Mutating a nanobody against 6-carboxy-5,6,7,8-tetrahydropterin synthase

The target is 6-carboxy-5,6,7,8-tetrahydropterin synthase from Phycisphaerae: MRLQRDVMPFQIASVRKFCAAHALKLYDGSMEPVHGHNWRVQVRVSADKLDAIGVVMDFHELEHLIDQLVVPWHNRHLNECPPFTTELNPTAENVAFHIGRSLKLPSGVTLLSVEVWETDENSALFEL

The starting nanobody, numbered sequentially rather than by an antibody scheme, is: EVQLVESGGGLVQAGGSLRLSCVASGISVSKEDLAWYRQPPGNERDWVATILGEATFYADSVKGRFTVSRDNAKNTLYLQMNSLEPEDTATYYCWDSDSKIWGQGTLVTVSS

Folding the sequences together gives this model.
């Protein structure tokens, strides 16, 4: 079921950063050289109603939920970390998708998007 | 024009140490994503270590024995190699992510 846009849902976002190396499998099947990025992750969530103290959810809780997913990658080689120990290429798109599918948000809070930057200039967006 | 020139290779006994240097020109090593690779005789080039800002990353086979660092004033990347093993015998290359340029390599031979 989708709500009409004239109901004005409330949104919040949190940004977390981590540093990790990765290497992508290229179109010809070869691996690119291992290289590092300062990754930036923005998670945006919504609720139809604010809670008893007027928030969508506690920002510290949102930060914690994101950190549970990204802190294990910090200062690591992503290809050696789940879920990328499989054949799943550690692209910005797959990083965003994995975070989006893995977040366990509180009742009444809906994921809107996960955006992941490899660099200041280049991002991938996973949107529901 | 980007150039990377490695030096410091040589013959060393197992358990010994060497420090490799990679002098850069045409780029600044201060904020570049820079890496060391090695190519053992008759094998493919393997990743060894990467430095980006203050973060460092190491292959499992060298973690705890090798340290990557840089000297911004000399525009130089270093690889300190300790507790060397015969399996570390290879030609060592430095690599710059943005330019995709490789150095010419420096040979390290570790004898048992």
């Amino acid at each position: 079921m989708r709500l009409q846009r004239d109901v004005m849902p409330f949104q919040i976002a949190s940004v977390r950063k981590f540093c990790a190396a990765h290497a992508l499998k290229l179109y010809d099947g070869s691996m690119e050289p291992v290289h590092g990025h300062n990754w930036r992750v923005q998670v945006r969530v919504s609720a139809d109603k604010l809670d008893a103290i007027g928030v969508v959810m506690d920002f510290h809780e949102l930060e914690h939920l994101i950190d549970q997913l990204v802190v294990p990658w910090h200062n690591r080689h992503l290809n050696e970390c789940p879920p990328f120990t499989t054949e799943l290429n550690p692209t910005a798109e797959n990083v965003a998708f994995h975070i989006g599918r893995s977040l366990k948000l509180p009742s009444g809070v809906t994921l809107l998007s996960v955006e992941v930057w490899e660099t200041d200039e280049n991002s991938a967006l996973f949107e529901l | 024009e980007v150039q990377l020139v490695e030096s410091g290779g040589g013959l060393v006994q197992a358990g010994g140490s060497l420090r490799l240097s990679c002098v850069a020109s045409g780029i600044s090593v201060s904020k570049e994503d820079l890496a060391w690779y090695r190519q053992p005789p008759g094998n493919e080039r393997d990743w060894v270590a990467t430095i980006l800002g203050e973060a460092t990353f190491y292959a499992d086979s060298v973690k705890g024995r090798f340290t990557v660092s840089r000297d911004n004033a000399k525009n130089t990347l270093y690889l300190q190699m300790n507790s060397l093993e015969p399996e570390d015998t290879a030609t060592y290359y430095c690599w710059d992510s943005d330019s995709k340029i490789w150095g010419q390599g420096t040979l390290v031979t570790v004898s048992s």

Every structure and binding outcome here is a prediction from a modelled interface, not a measurement.

Flag on binder mutations p.Ser28Asp, p.Asp33Glu, p.Gly53Asp and p.Ala55Asn: a predicted affinity loss against the start. Originally, binder Asp33 in CDR1 rests against target His35 and hydrogen-bonds to the backbone of target Gly36, while binder Ala55 in CDR2 meets target Cys19. The other two positions have no lasting contact. The mutant cannot be placed reliably on the target, so its new contacts are unknown.

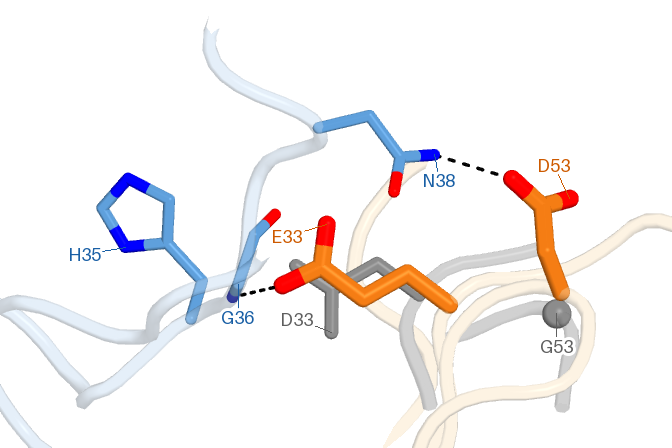
Binder p.Asp33Glu and p.Gly53Asp, with old side chains gray, new ones orange, and target His35, Gly36 and Asn38 blue. Throughout, dashed lines are the polar contacts of just the one model drawn; a bond that most other predictions lack is treated as absent in the text.

For p.Leu52Gly, the model expects binding to fall sharply from the start, still the best design so far. Binder Leu52 in CDR2 covers target Gly36 and His37. Glycine removes that side chain and loosens the backbone, either of which could explain why no dependable binding mode remains.

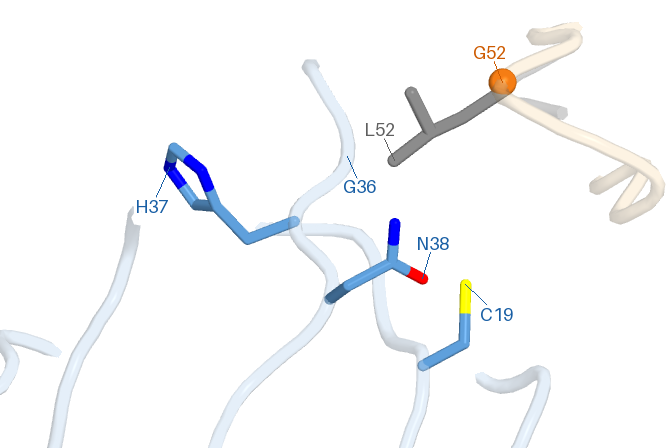
Binder p.Leu52Gly, overlaid on the earlier pose, with target Cys19, Gly36, His37 and Asn38.

Consider p.Asp33Leu, p.Thr50Gly, p.Leu52Phe and p.Phe57Leu, which together greatly worsen predicted binding. Leucine cannot make the side-chain hydrogen bond available to binder Asp33. It also lacks the broad ring that binder Phe57 lays across target Cys19, Ala20, Ala21 and Asn75. Both losses are plausible causes, but with four mutations and an uncertain complex, neither can be singled out.

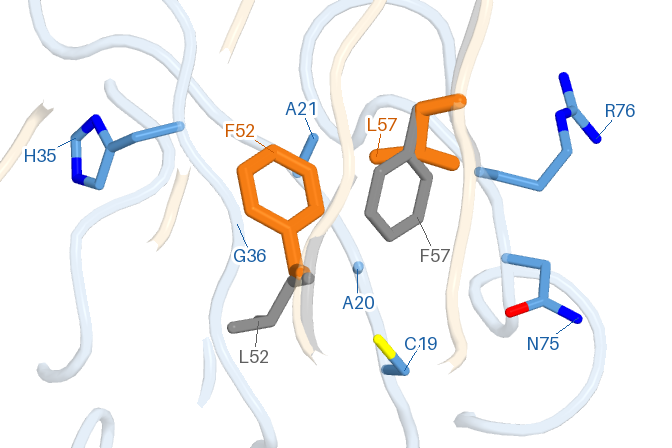
Binder p.Phe57Leu and p.Leu52Phe, overlaid on the earlier pose, near target Cys19, Ala21, Gly36 and Asn75.

With p.Asp33Leu, p.Thr50Leu, p.Phe57Met and p.Ser97Leu, interaction with the target is predicted to be strongly disfavoured. In the start, binder Thr50 only grazes target Val34 and Gly36, and binder Ser97 in CDR3 just reaches target His35. Larger hydrophobic residues might fill such gaps, but this design also gives up an acid and an aromatic ring, and no convincing fit emerges.

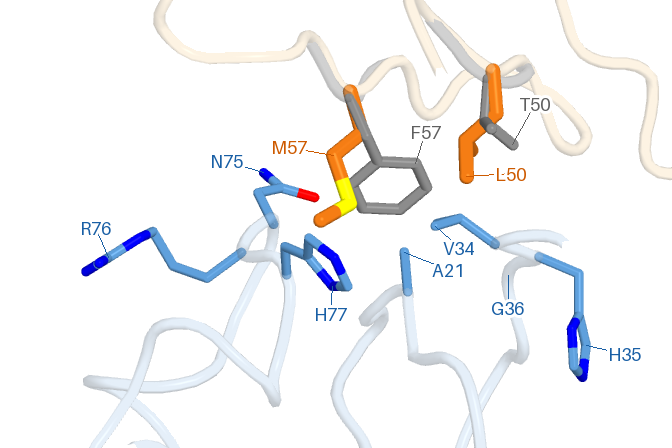
Binder p.Phe57Met and p.Thr50Leu, overlaid on the earlier pose, near target Ala21, Val34, Gly36 and Asn75.

Flag on p.Glu32Asn, p.Gly53Glu, p.Glu54Asp and p.Ala55Asn: a predicted loss of affinity. Of these binder positions, only Ala55 holds a steady contact, with target Cys19. Altered loop shape or charge placement could matter, but the new complex is too uncertain to tell.

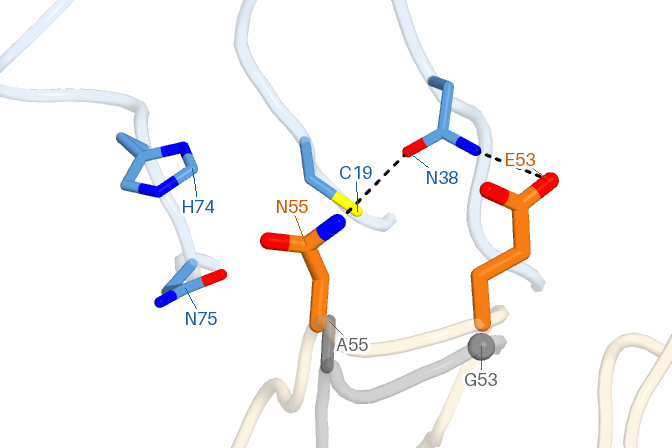
Binder p.Ala55Asn and p.Gly53Glu with target Cys19, Asn38, His74 and Asn75.

For p.Ser97Ile, the model expects binding to drop steeply. The binder's serine brushes target His35, whereas the mutant has no reliable placement. A branched aliphatic side chain may be the wrong shape beside that imidazole ring.

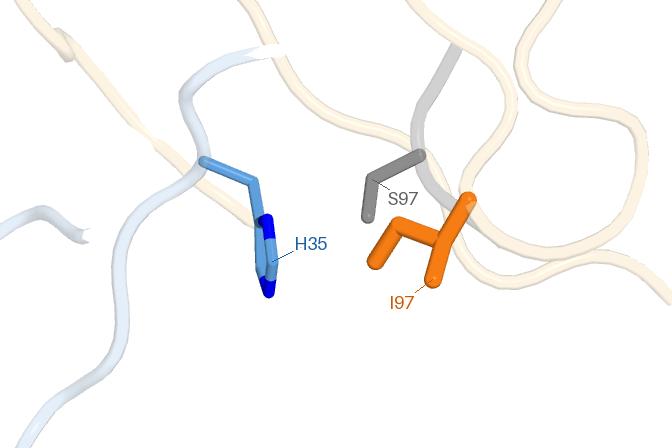
Binder p.Ser97Ile beside target His35.

Consider p.Asp33Glu alone, which makes predicted binding much worse. Glutamate keeps the charge but adds a methylene. In the starting nanobody, that extra reach may misalign the hydrogen bond to target Gly36, although there is no trustworthy structure to confirm it.

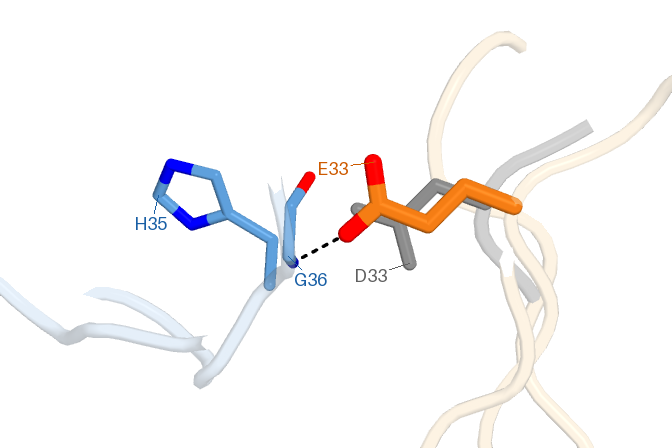
Binder p.Asp33Glu with target His35 and Gly36.

In the design with p.Thr50Leu, p.Leu52Ile, p.Phe57Met and p.Ser97Glu, the modelled interaction is heavily disfavoured. Three CDR2 side chains facing the target's Cys19 to Ala21 and Val34 to His37 stretches change shape, and an acid replaces the serine near target His35. No clear binding mode survives, and the individual effects cannot be separated.

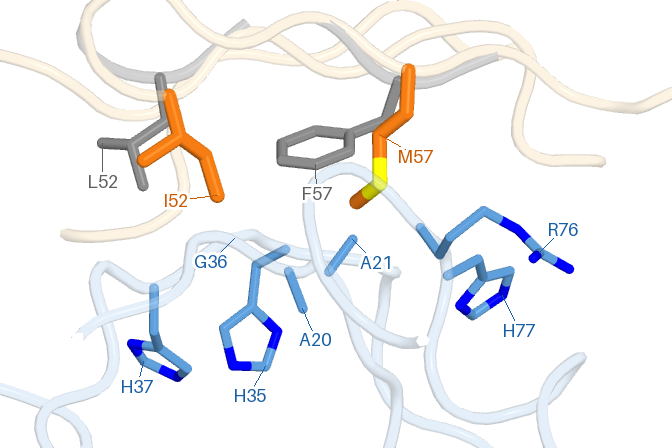
Binder p.Phe57Met and p.Leu52Ile, overlaid on the earlier pose, near target Ala20, Ala21, Gly36 and His37.

Flag on p.Thr50Ser: a large predicted affinity loss. Removing one methyl group leaves the complex poorly defined, which the threonine's faint contact with target Val34 and Gly36 hardly explains. Its branching may help support the binder's own strand or neighbouring side chains.

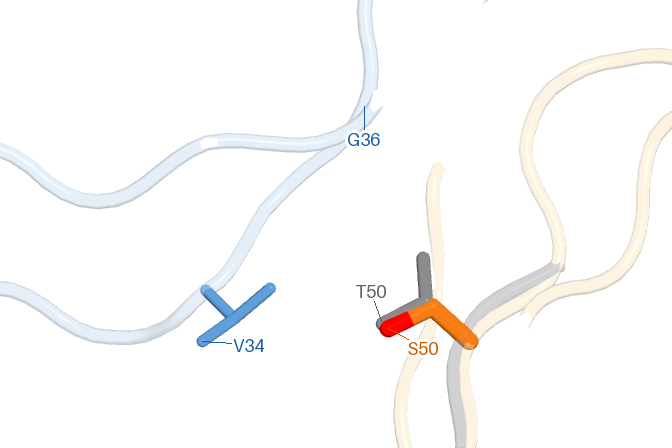
Binder p.Thr50Ser, overlaid on the earlier pose, with target Val34 and Gly36.

For p.Asp33Thr, p.Ala55Ile, p.Phe57Tyr and p.Trp95Ile, the model expects far weaker binding. All four replace contacting residues, including binder Trp95, whose indole lies against target Pro33 and His35. Losing that flat surface could contribute, but the mutant's contacts are unresolved.

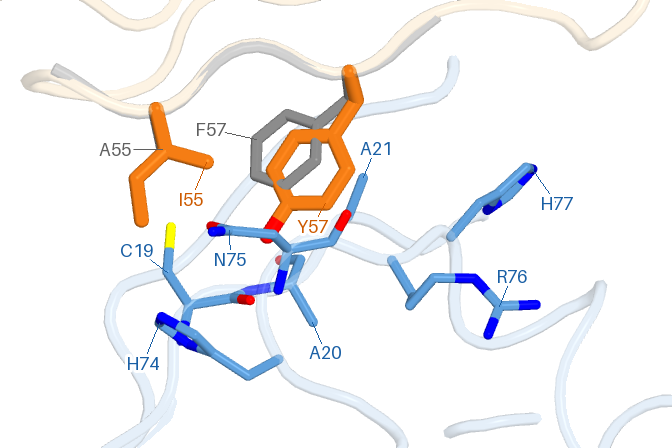
Binder p.Phe57Tyr and p.Ala55Ile, overlaid on the earlier pose, near target Cys19, Ala20, Ala21 and Asn75.

Consider p.Asp33Phe, p.Leu52Ile, p.Ala55Glu and p.Ser97Thr, which severely weaken computed binding. A phenyl ring cannot hydrogen-bond to target Gly36 as the binder's aspartate can, and glutamate brings a charge to where alanine meets target Cys19. Either might contribute to the lack of a credible complex.

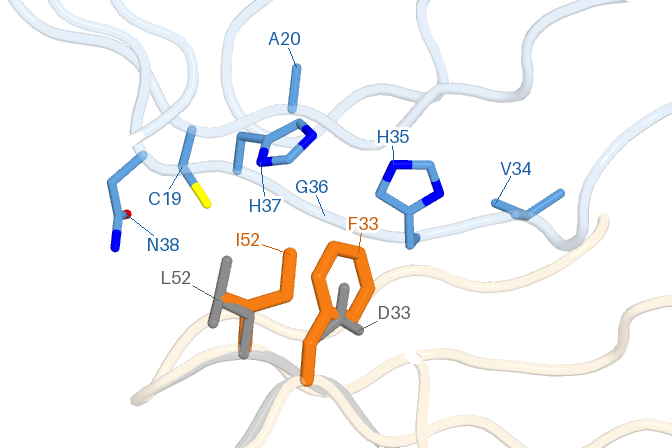
Binder p.Asp33Phe and p.Leu52Ile, overlaid on the earlier pose, near target Cys19, His35, Gly36 and His37.

With p.Ser28Ala, p.Glu32Asn, p.Leu52Thr and p.Lys100Arg, binding is expected to be strongly disfavoured. Among the replaced binder residues, only Leu52 steadily touches the target. The smaller, more polar threonine may cover target Gly36 and His37 poorly, but it is not tested alone and its placement is uncertain.

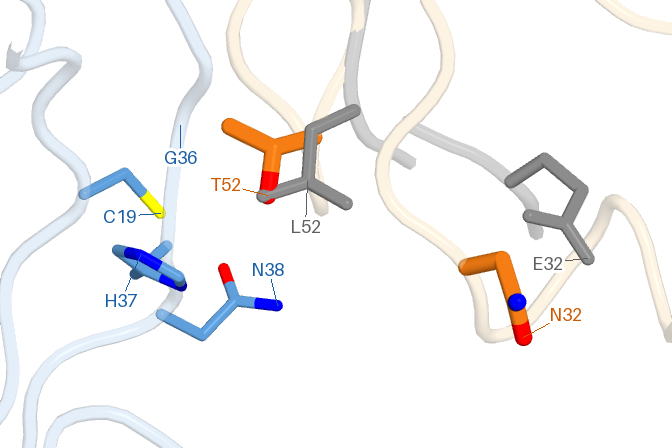
Binder p.Leu52Thr and p.Glu32Asn with target Cys19, Gly36, His37 and Asn38.

Flag on p.Leu52Ile: a steep drop in predicted affinity, leaving the start as the best design so far. Isoleucine matches leucine in size but branches closer to the backbone, and the model finds no secure fit. Hydrophobicity alone seems insufficient over target Gly36 and His37, where shape probably matters too.

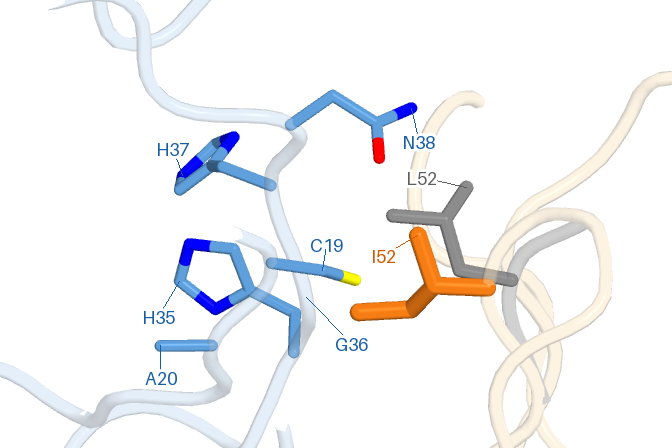
Binder p.Leu52Ile, overlaid on the earlier pose, near target Cys19, Gly36, His37 and Asn38.

For p.Leu52Phe, p.Ala55Asn, p.Tyr58His and p.Ser97His, the model expects binding to rise. Binder Phe52 still covers target Gly36 and His37 and now reaches target Cys19 and Asn38. Glycine leaves a strand's backbone exposed, which plausibly suits a flat ring. Binder Asn55 keeps the contact with target Cys19, and also touches and hydrogen-bonds to target Asn75.

Binder His97 sits against target His35 more fully than serine does, while binder Trp95 loses its contact with that residue. Binder His58 lightly touches target Glu80, with which binder Asp60 gains packing and a backbone hydrogen bond. No single mutation earns the credit, and both p.Leu52Phe and p.Ala55Asn also occur in losing combinations. All four carry forward in the best design so far.

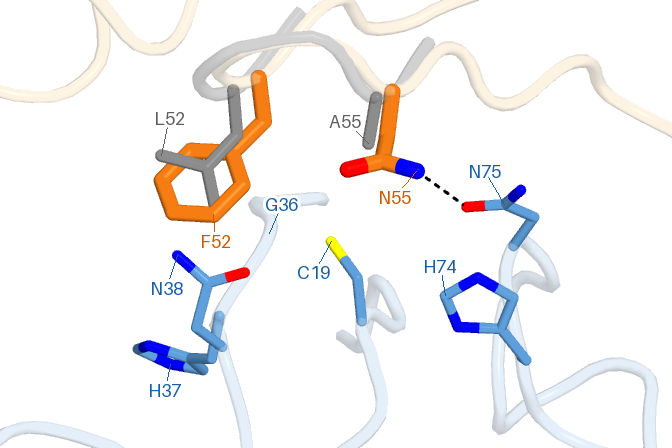
Binder p.Leu52Phe and p.Ala55Asn with target Cys19, Gly36, His37, Asn38, His74 and Asn75.

Consider p.Asp33Gln, p.Phe52Gln, p.His58Ile and p.Ala59Tyr, which leave predicted binding far below that design. The binder's acid facing target Gly36 becomes neutral, its ring over target Gly36 and His37 becomes a flexible polar chain, and two residues skimming target Glu80 change. The resulting complex is unreliable, and none of these mutations is kept.

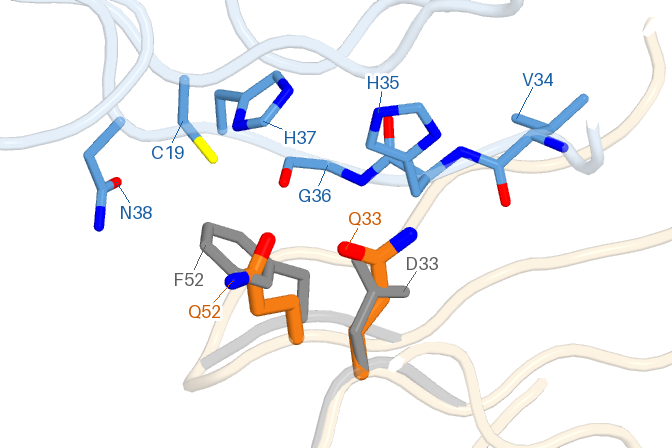
Binder p.Phe52Gln and p.Asp33Gln, overlaid on the earlier pose, with target Cys19 and Val34 to Asn38.

With p.Ser28Ile, p.Glu32Asn, p.Asp33Glu and p.Gly53Tyr, interaction is predicted to be favoured over the best design so far, and all four carry forward. Binder Glu33 keeps the aspartate's contact with target His35 and its hydrogen bond to target Gly36. Binder Tyr53 just reaches target Asn38, binder Phe57 gains contact with target Gly36, and binder positions 28 and 32 still have no steady partner. Since p.Asp33Glu alone badly hurts predicted binding in the start, its tolerance here probably depends on the surrounding mutations.

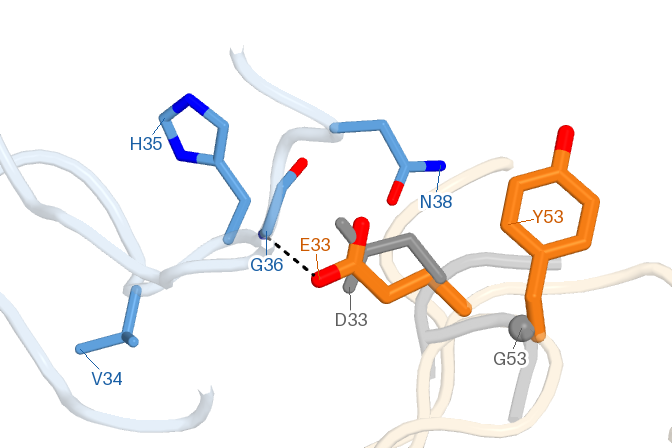
Binder p.Asp33Glu and p.Gly53Tyr with target Val34, His35, Gly36 and Asn38.

Flag on p.Lys31Glu: a predicted affinity gain over the best design so far, so it is kept. Neither residue at this CDR1 position steadily touches the target, so contacts do not explain the result. The charge reversal might act through longer-range electrostatics or loop conformation.

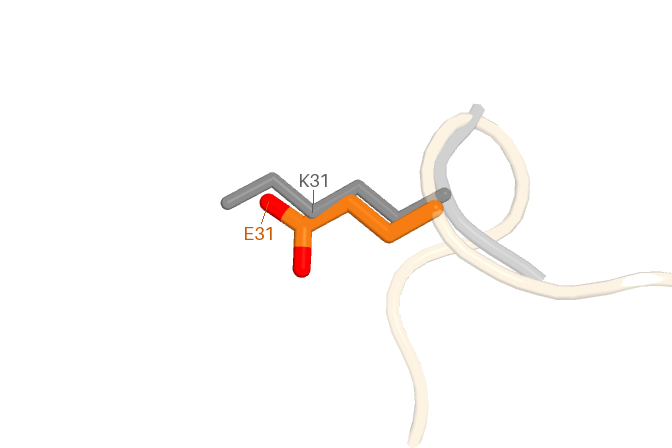
Binder p.Lys31Glu, with no target residue close enough to draw.

This last design is the overall best, with predicted binding far better than the start: EVQLVESGGGLVQAGGSLRLSCVASGIIVSENELAWYRQPPGNERDWVATIFYENTFHADSVKGRFTVSRDNAKNTLYLQMNSLEPEDTATYYCWDHDSKIWGQGTLVTVSS

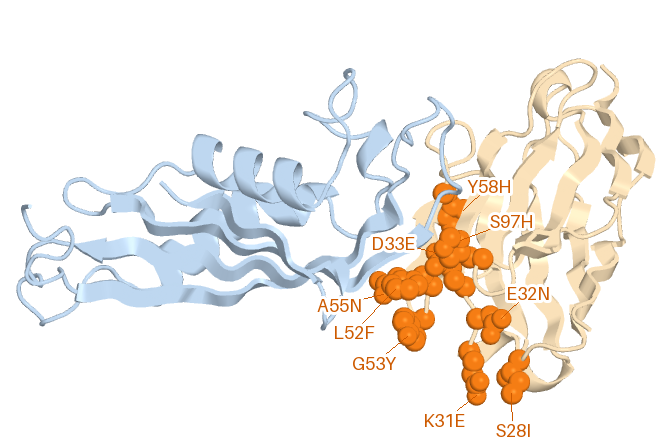
The final complex, with the target pale blue, the binder pale orange and side chains that differ from the start as orange spheres.

The predictions favour a binder that covers the target's Cys19 to Ala21 and His35 to Asn38 strands with aromatic rings and adds hydrogen bonds around them. Binder Phe52 and Phe57 supply the rings, Asn55 offers an amide to target Asn75, and His97 meets target His35. An acid at binder position 33 bonds to the backbone of target Gly36, with the tolerated length apparently depending on context. Away from the contacts, glutamate is favoured over lysine at binder position 31, the only gain isolated to one mutation.

Unchanged residues carry the rest of the modelled interface. Binder Trp95 lies on target Pro33, binder Trp47 lies on target Val34 and His77, and binder Tyr37 bonds to the backbone of target Val34. Binder Asp60 forms a salt bridge with target Arg76 and contacts target Glu80 despite their shared charge. Binder Lys63 also sits near a like charge, target Arg76, but neither pairing is tested.

The predictions argue against glycine or isoleucine at binder position 52, serine at 50 and isoleucine at 97, each costly on its own in the starting nanobody. Every design that removes the acid at 33 or replaces Phe57 also fares much worse, though always alongside other mutations. Even conservative substitutions deserve caution on this surface.